The target was a DUF6273 domain-containing protein from Bacteroidota.

Target sequence: MAKDDIISFGNYRWRMLDIKEGKALVITEDIIALRWYNNAFVEISWAECELRNYLNHEFYNSFNQVEKARIITVINSNPDNPWFKTKGGIDTMDSIFLLSIEEVCRYFGDSKENMLTKGKQKWLIDDENNRERQAKFGSEYHWWRLRSPGYYGRTSASVNANGNVYVRGNGVFGKPKDSGGIRPALWLKLED

Starting minibinder sequence: MFEGYDVIITDLEGNILPVDELSKEDREEVRHIIFNMNHNGKSSVTQMVSLQGNKTYTVEIKR

The predicted pose of the binder on its target:
């Protein structure tokens, strides 16, 4: 198995982002649902948001016992927004999570320099790696959420439909029609 | 003011905030929403936002 391989796990297709001793970081190839980051428009971080709760309870419990045994719970750091310095919050124990800004810049091509130097535009990272970051909901490219904060505490970062990283971010909550795409990620135990 | 777009801003009680009463900072916030709407390939968006120094509004935009 190699980086960028697509595997089936549970009811989804997953892209391999990283391979370590006995485990792989995977993300759904497609956007699997549209959901709010939180259930109210308040200042909030990944540690406390409703989306994290959903992913680690209802979504996690949609996997059967054999599948759950392969999902590895990890400690994730939650760095501050690299440009606006909005607090990312405390470390979290996650079975299922969203990527951070740093992780999306690491695993979809290499955009670390653009992240560190703010790129050409003040609000987003727009580079040759856009195409690799694009994801579909159904037949259409759609934006999808990251766990990282946006420019202030009522926003979270995202990836736009054209694949740029929207560091300024989208509101954590809004009217029902304004939902962001969800691409769950997890560390998967590799067998033999 | 927002050339080519219909913009409606409503507080949580349903009162309209007229677009000509927006501060420079609040107009810039609406422009950011339009910018991101276009980068997502959408012709409309509805979004909650903090305007007028930290009051919550719903912004509805149509092209």
């Amino acid at each position: 198995m190699a980086k960028d391989d697509i595997i089936s796990f549970g009811n989804y297709r997953w892209r391999m982002l990283d391979i370590k001793e006995g485990k792989a970081l995977v993300i759904t190839e497609d956007i699997i649902a549209l959901r709010w980051y939180n259930n109210a428009f308040v200042e909030i971080s990944w540690a406390e948001c409703e989306l994290r709760n959903y992913l680690n309870h209802e979504f996690y419990n949609s996997f059967n016992q054999v599948e759950k045994a392969r999902i590895i719970t990890v400690i994730n750091s939650n760095p501050d927004n690299p440009w606006f310095k909005t607090k990312g919050g405390i470390d979290t124990m996650d079975s299922i999570f969203l990527l951070s800004i740093e992780e999306v810049c690491r695993y979809f091509g290499d955009s670390k320099e653009n992240m560190l130097t703010k790129g050409k535009q003040k609000w987003l990272i727009d580079d040759e790696n856009n195409r690799e970051r694009q994801a579909k909901f159904g037949s259409e490219y759609h934006w999808w959420r990251l766990r990282s904060p946006g420019y202030y505490g009522r926003t979270s970062a995202s990836v736009n439909a054209n694949g740029n990283v929207y560091v300024r971010g989208n509101g954590v909550f809004g009217k029902p029609k304004d939902s962001g795409g969800i691409r769950p990620a997890l560390w998967l135990k590799l067998e033999d | 003011m927002f050339e080519g777009y219909d913009v409606i801003i409503t507080d949580l009680e349903g009162n309209i905030l007229p677009v000509d009463e927006l501060s420079k900072e609040d107009r810039e916030e609406v422009r950011h929403i339009i910018f991101n709407m276009n980068h997502n390939g959408k012709s409309s968006v509805t979004q909650m936002v903090s305007l007028q120094g930290n009051k919550t509004y719903t912004v509805e935009i149509k092209r």

All structures and changes in binding were predicted computationally, not measured experimentally.

## Trial 1

The binder replacements p.Glu21Lys, in a loop, and p.Glu29Lys, in helix 1, were together predicted to weaken binding. Both reversed a negative charge, but neither the starting design nor the variant had a reliable position on the target, so contacts could not explain the loss. The starting design remained the parent, the best design so far.

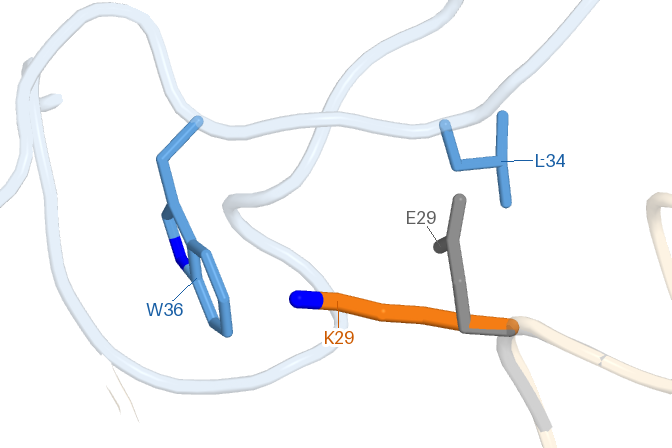
Binder p.Glu29Lys (old side chain gray, new orange) is shown with target Leu34 and Trp36 (blue), with the parent laid onto the variant's pose. Only one of the repeated predictions is pictured each time, with dashes for its possible hydrogen bonds; the discussion ignores those that don't recur across predictions.

## Trial 2

Combining p.Phe35Tyr in helix 1 with p.Met48Phe in strand 2 gave a predicted loss. The first added a hydroxyl and the second exchanged a flexible side chain for an aromatic ring. The binder's placement stayed uncertain, and neither replacement was kept.

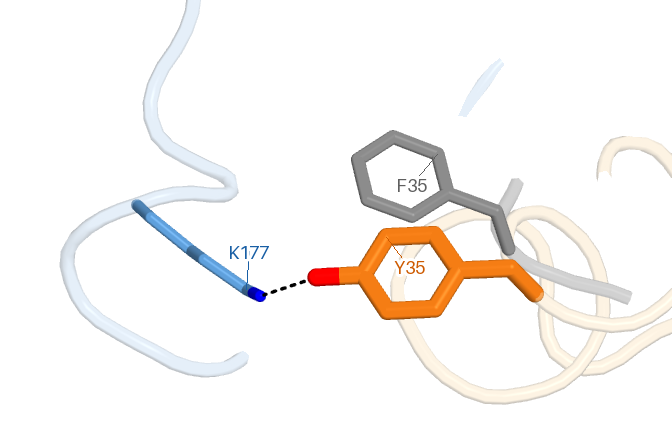
Binder p.Phe35Tyr is shown with target Lys177, with the parent laid onto the variant's pose.

## Trial 3

On its own, p.Glu29Lys was predicted to impair binding. This charge reversal was therefore unfavorable in the starting background even without Lys21, although there were no dependable contacts to suggest why.

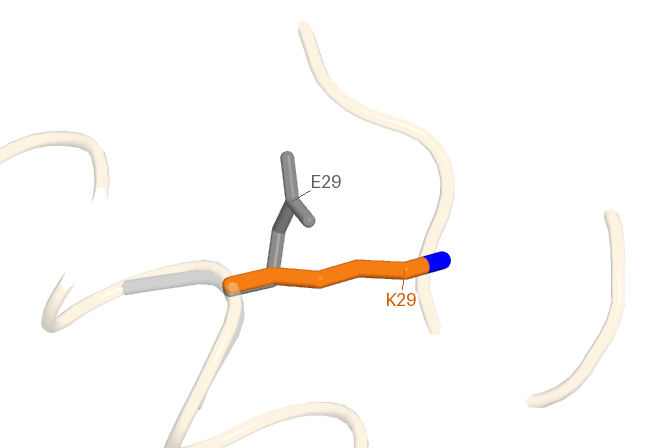
Binder p.Glu29Lys is shown with the parent laid onto the variant's pose and no target residue close enough to draw.

## Trial 4

A variant carrying p.Gln47Phe in strand 2 and p.Glu60Lys in strand 3 was predicted to bind worse. The added aromatic ring and reversed charge left the binding mode unresolved, and both were dropped.

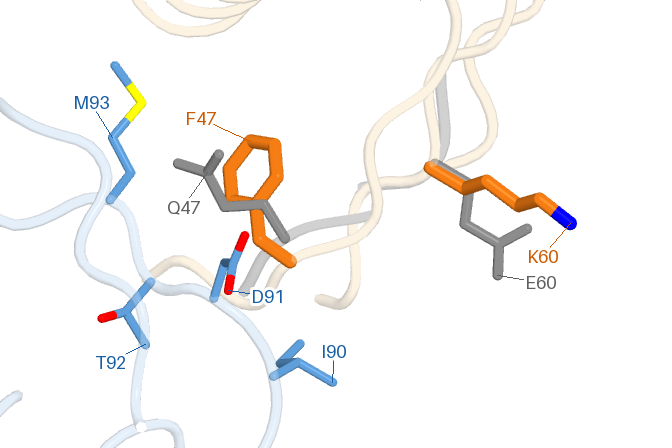
Binder p.Gln47Phe and p.Glu60Lys are shown with target Ile90, Asp91, Thr92 and Met93, with the parent laid onto the variant's pose.

## Trial 5

The single replacement p.Phe35Tyr was predicted to be damaging. Separated from its partner in trial 2, the added hydroxyl still produced no well-defined interface, and the starting design stayed the parent.

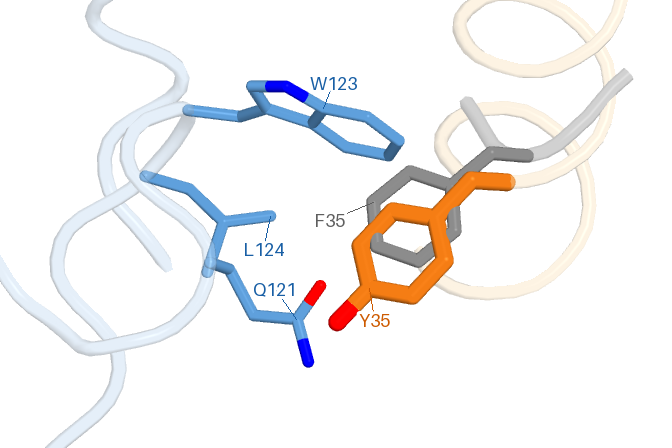
Binder p.Phe35Tyr is shown with target Gln121, Trp123 and Leu124.

## Trial 6

Together, p.Val7Ile in strand 1, p.Glu21Lys in a loop and p.Phe35Glu in helix 1 produced a large predicted gain. The binder now took a well-defined position on the target, yet none of the new side chains made a consistent contact with it. An indirect effect, perhaps through the binder's fold or surface charge, was plausible, but no single replacement could be credited. All three were carried into the new parent.

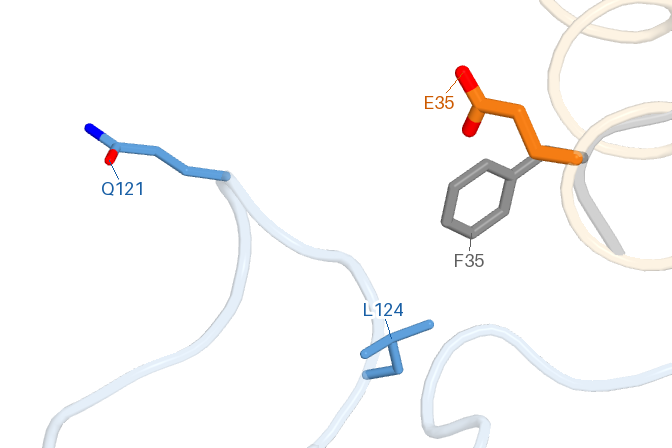
Binder p.Phe35Glu is shown with target Gln121 and Leu124.

## Trial 7

In helix 1, p.Asn38His was predicted to improve binding. Neither the asparagine amide nor the larger histidine ring engaged the target persistently, so direct contacts did not account for the gain. His38 was retained in the parent.

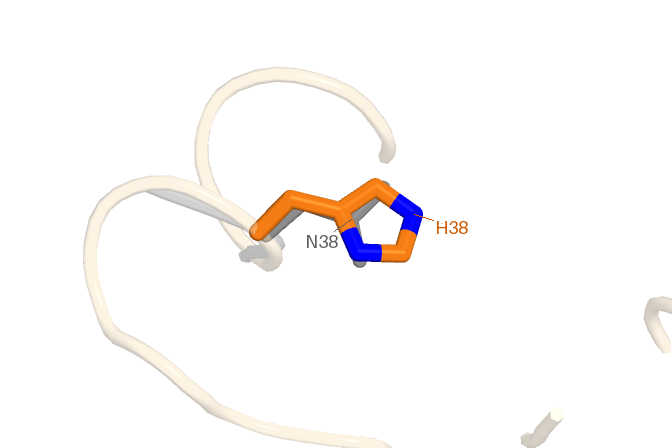
Binder p.Asn38His is shown with no target residue close enough to draw.

## Trial 8

Pairing p.Glu35Ser in helix 1 with p.Thr46Met in strand 2 led to a large predicted loss. In the parent, Glu35 grazed target Trp123 and Thr46 rested against target Pro176, whereas the variant could not be placed reliably. The longer methionine may have fitted poorly beside the target loop, or the lost charge at position 35 may have mattered. The trial did not separate these possibilities, and the parent was kept.

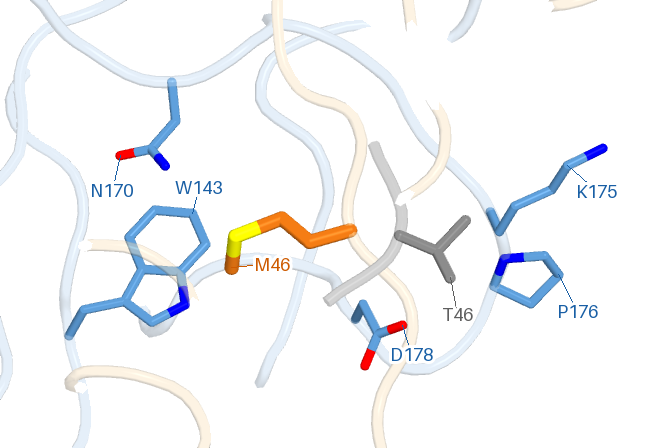
Binder p.Thr46Met is shown with target Trp143, Asn170, Lys175, Pro176 and Asp178.

## Trial 9

The strand 2 replacement p.Val49Glu was predicted to weaken binding greatly. Valine had made only glancing contact with target Phe41 and Tyr152, but with glutamate the binder's position became uncertain. A carboxylate may have been poorly suited to these aromatic neighbors, or the strand may have depended on the β-branched valine. Val49 was retained.

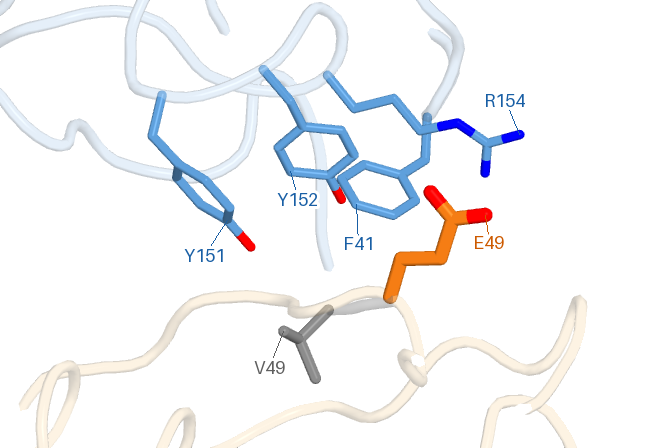
Binder p.Val49Glu is shown with target Phe41, Tyr151, Tyr152 and Arg154.

## Trial 10

With p.Glu29Leu in helix 1 and p.Thr46Ser in strand 2, the design was predicted to bind far worse. Glu29 had formed a hydrogen bond to target Tyr151 and a salt bridge with target Arg168, while the nonpolar leucine only brushed both. Thr46 had lain against target Pro176, whereas serine, lacking its methyl group, met target Lys177 and made a backbone hydrogen bond with target Asp178. Either the lost polar contacts or the altered strand packing could have been responsible. Neither replacement was kept.

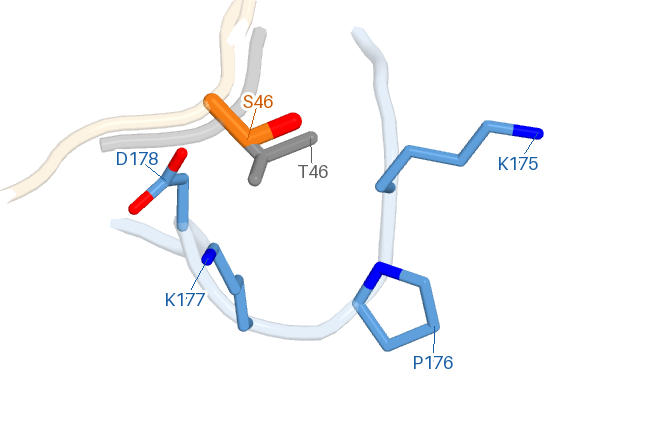
Binder p.Thr46Ser is shown with target Lys175, Pro176, Lys177 and Asp178.

## Trial 11

The combination of p.Glu29Lys in helix 1 and p.Asn54Asp in a loop was predicted to be advantageous. Lys29 gave up the hydrogen bond and salt bridge, keeping only marginal contact with target Tyr151 and Arg168. Asp54 lightly touched target Arg154, where asparagine had had no stable partner, so charge attraction may have contributed, although its effect was not isolated.

Both replacements entered the parent. The salt bridge thus appeared dispensable in this combination, and a replacement that gave a predicted loss in trial 3 formed part of a predicted gain in another background.

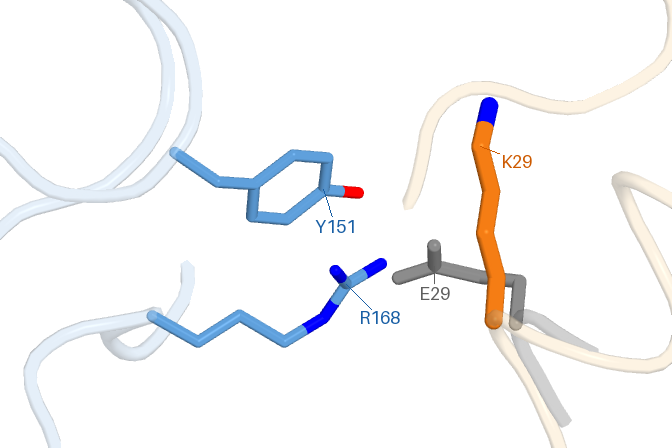
Binder p.Glu29Lys is shown with target Tyr151 and Arg168.

## Trial 12

Introducing p.His32Ala and p.Asn36Leu in helix 1 with p.Val45Ile in strand 2 was predicted to impair binding severely. In the parent, His32 lay against target Trp123 and Arg168, Asn36 hydrogen-bonded to target Asn160 and leaned on target Tyr166, and Val45 skimmed target Asp178.

The variant docked differently, with Ala32 against target Trp36 and Pro176, Leu36 against target Leu34 and Trp36, and Ile45 without a lasting contact. Removing the ring and the amide probably cost the helix its anchors, though individual effects were unresolved. The parent was unchanged.

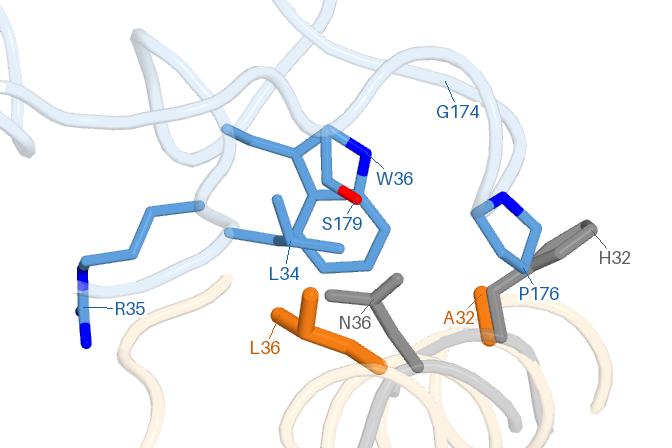
Binder p.Asn36Leu and p.His32Ala are shown with target residues including Leu34, Trp36 and Pro176, with the parent laid onto the variant's pose.

## Trial 13

In helix 1, p.Glu35Gln alone caused a large predicted loss. Glutamate had only grazed target Trp123, yet the similarly sized, neutral glutamine left the binder without a reliable placement. That faint contact did not explain the result. A role for the negative charge would fit trials 6 and 8, as well as the uncertain placements with phenylalanine and tyrosine. Glu35 stayed.

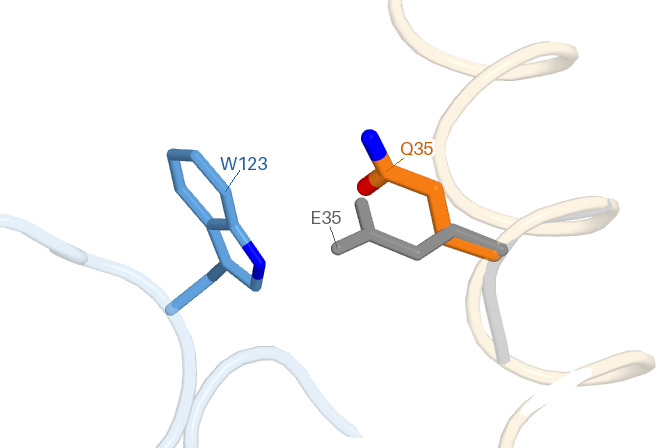
Binder p.Glu35Gln is shown with target Trp123, with the variant laid onto the parent's pose.

## Trial 14

The helix 1 replacement p.Asn36Met was predicted to be highly damaging. The hydrogen bond to target Asn160 and the packing against target Tyr166 disappeared, and the binder shifted so that methionine met target Ile75, Asp91, Thr92 and Met93. As with leucine in trial 12, a hydrophobic residue here accompanied a different binding mode, suggesting that the small polar amide helped position the helix. Asn36 was kept.

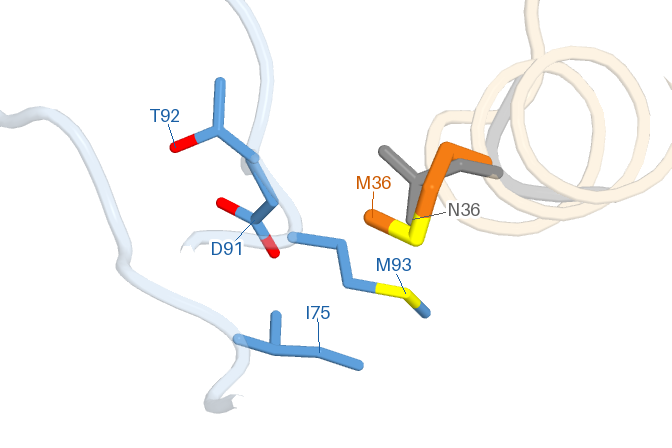
Binder p.Asn36Met is shown with target Ile75, Asp91, Thr92 and Met93, with the parent laid onto the variant's pose.

## Trial 15

A variant with p.His39Thr in helix 1 was predicted to bind much worse. His39 had nestled against target Leu124 and Asn160 and hydrogen-bonded to target Asn162, with which it also shared a backbone-to-backbone bond. With threonine, no dependable interface remained. The short, β-branched side chain probably could not span these partners and may have disturbed the helix, so histidine appeared better suited. The replacement was dropped.

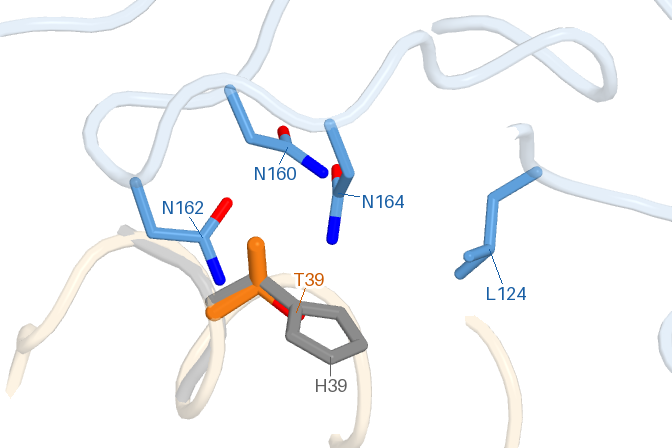
Binder p.His39Thr is shown with target Leu124, Asn160, Asn162 and Asn164, with the variant laid onto the parent's pose.

## Resulting design

The best design overall came from trial 11. It carried p.Val7Ile, p.Glu21Lys, p.Glu29Lys, p.Phe35Glu, p.Asn38His and p.Asn54Asp, had a confidently modelled interface, and was predicted to bind far better than the starting design.

Final sequence: MFEGYDIIITDLEGNILPVDKLSKEDREKVRHIIENMHHNGKSSVTQMVSLQGDKTYTVEIKR

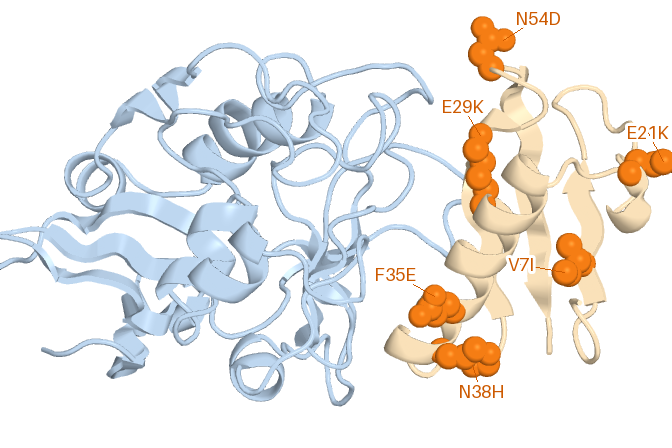
The final complex is shown with the target pale blue, the binder pale orange and the side chains that differ from the start as orange spheres.

## What the predictions favored

The predictions favored a binder helix presenting histidine rings and small amides to a largely loop-formed target surface. His32 packed against target Trp123 and Arg168, Asn36 engaged target Asn160 and Tyr166, and His39 bridged target Leu124, Asn160 and Asn162. Binder Asn40, which was never varied, rested on target Trp143 and hydrogen-bonded to target Asn160 and the backbone of target Ala161.

On the binder's strands, Thr46 met target Lys175 and made a backbone hydrogen bond with target Asp178, while hydrophobic Met48 lay against target Phe41, Phe173 and Gly174. Other small hydroxyl-bearing residues completed the interface, although none was varied: Ser50 at target Tyr152, Thr56 at target Phe41 and Arg154, and Thr58 at target Lys175.

Single replacements gave the clearest support for binder Asn36 and His39, and for acidic Glu35 and nonpolar Val49 despite their slight contacts. His38 was also favored, without a consistent target partner. Support for His32 and Thr46 came only from combined replacements. The predictions argued against neutralizing position 35, placing a hydrophobic side chain at 36, exchanging the ring at 39 for threonine, or introducing a negative charge at 49.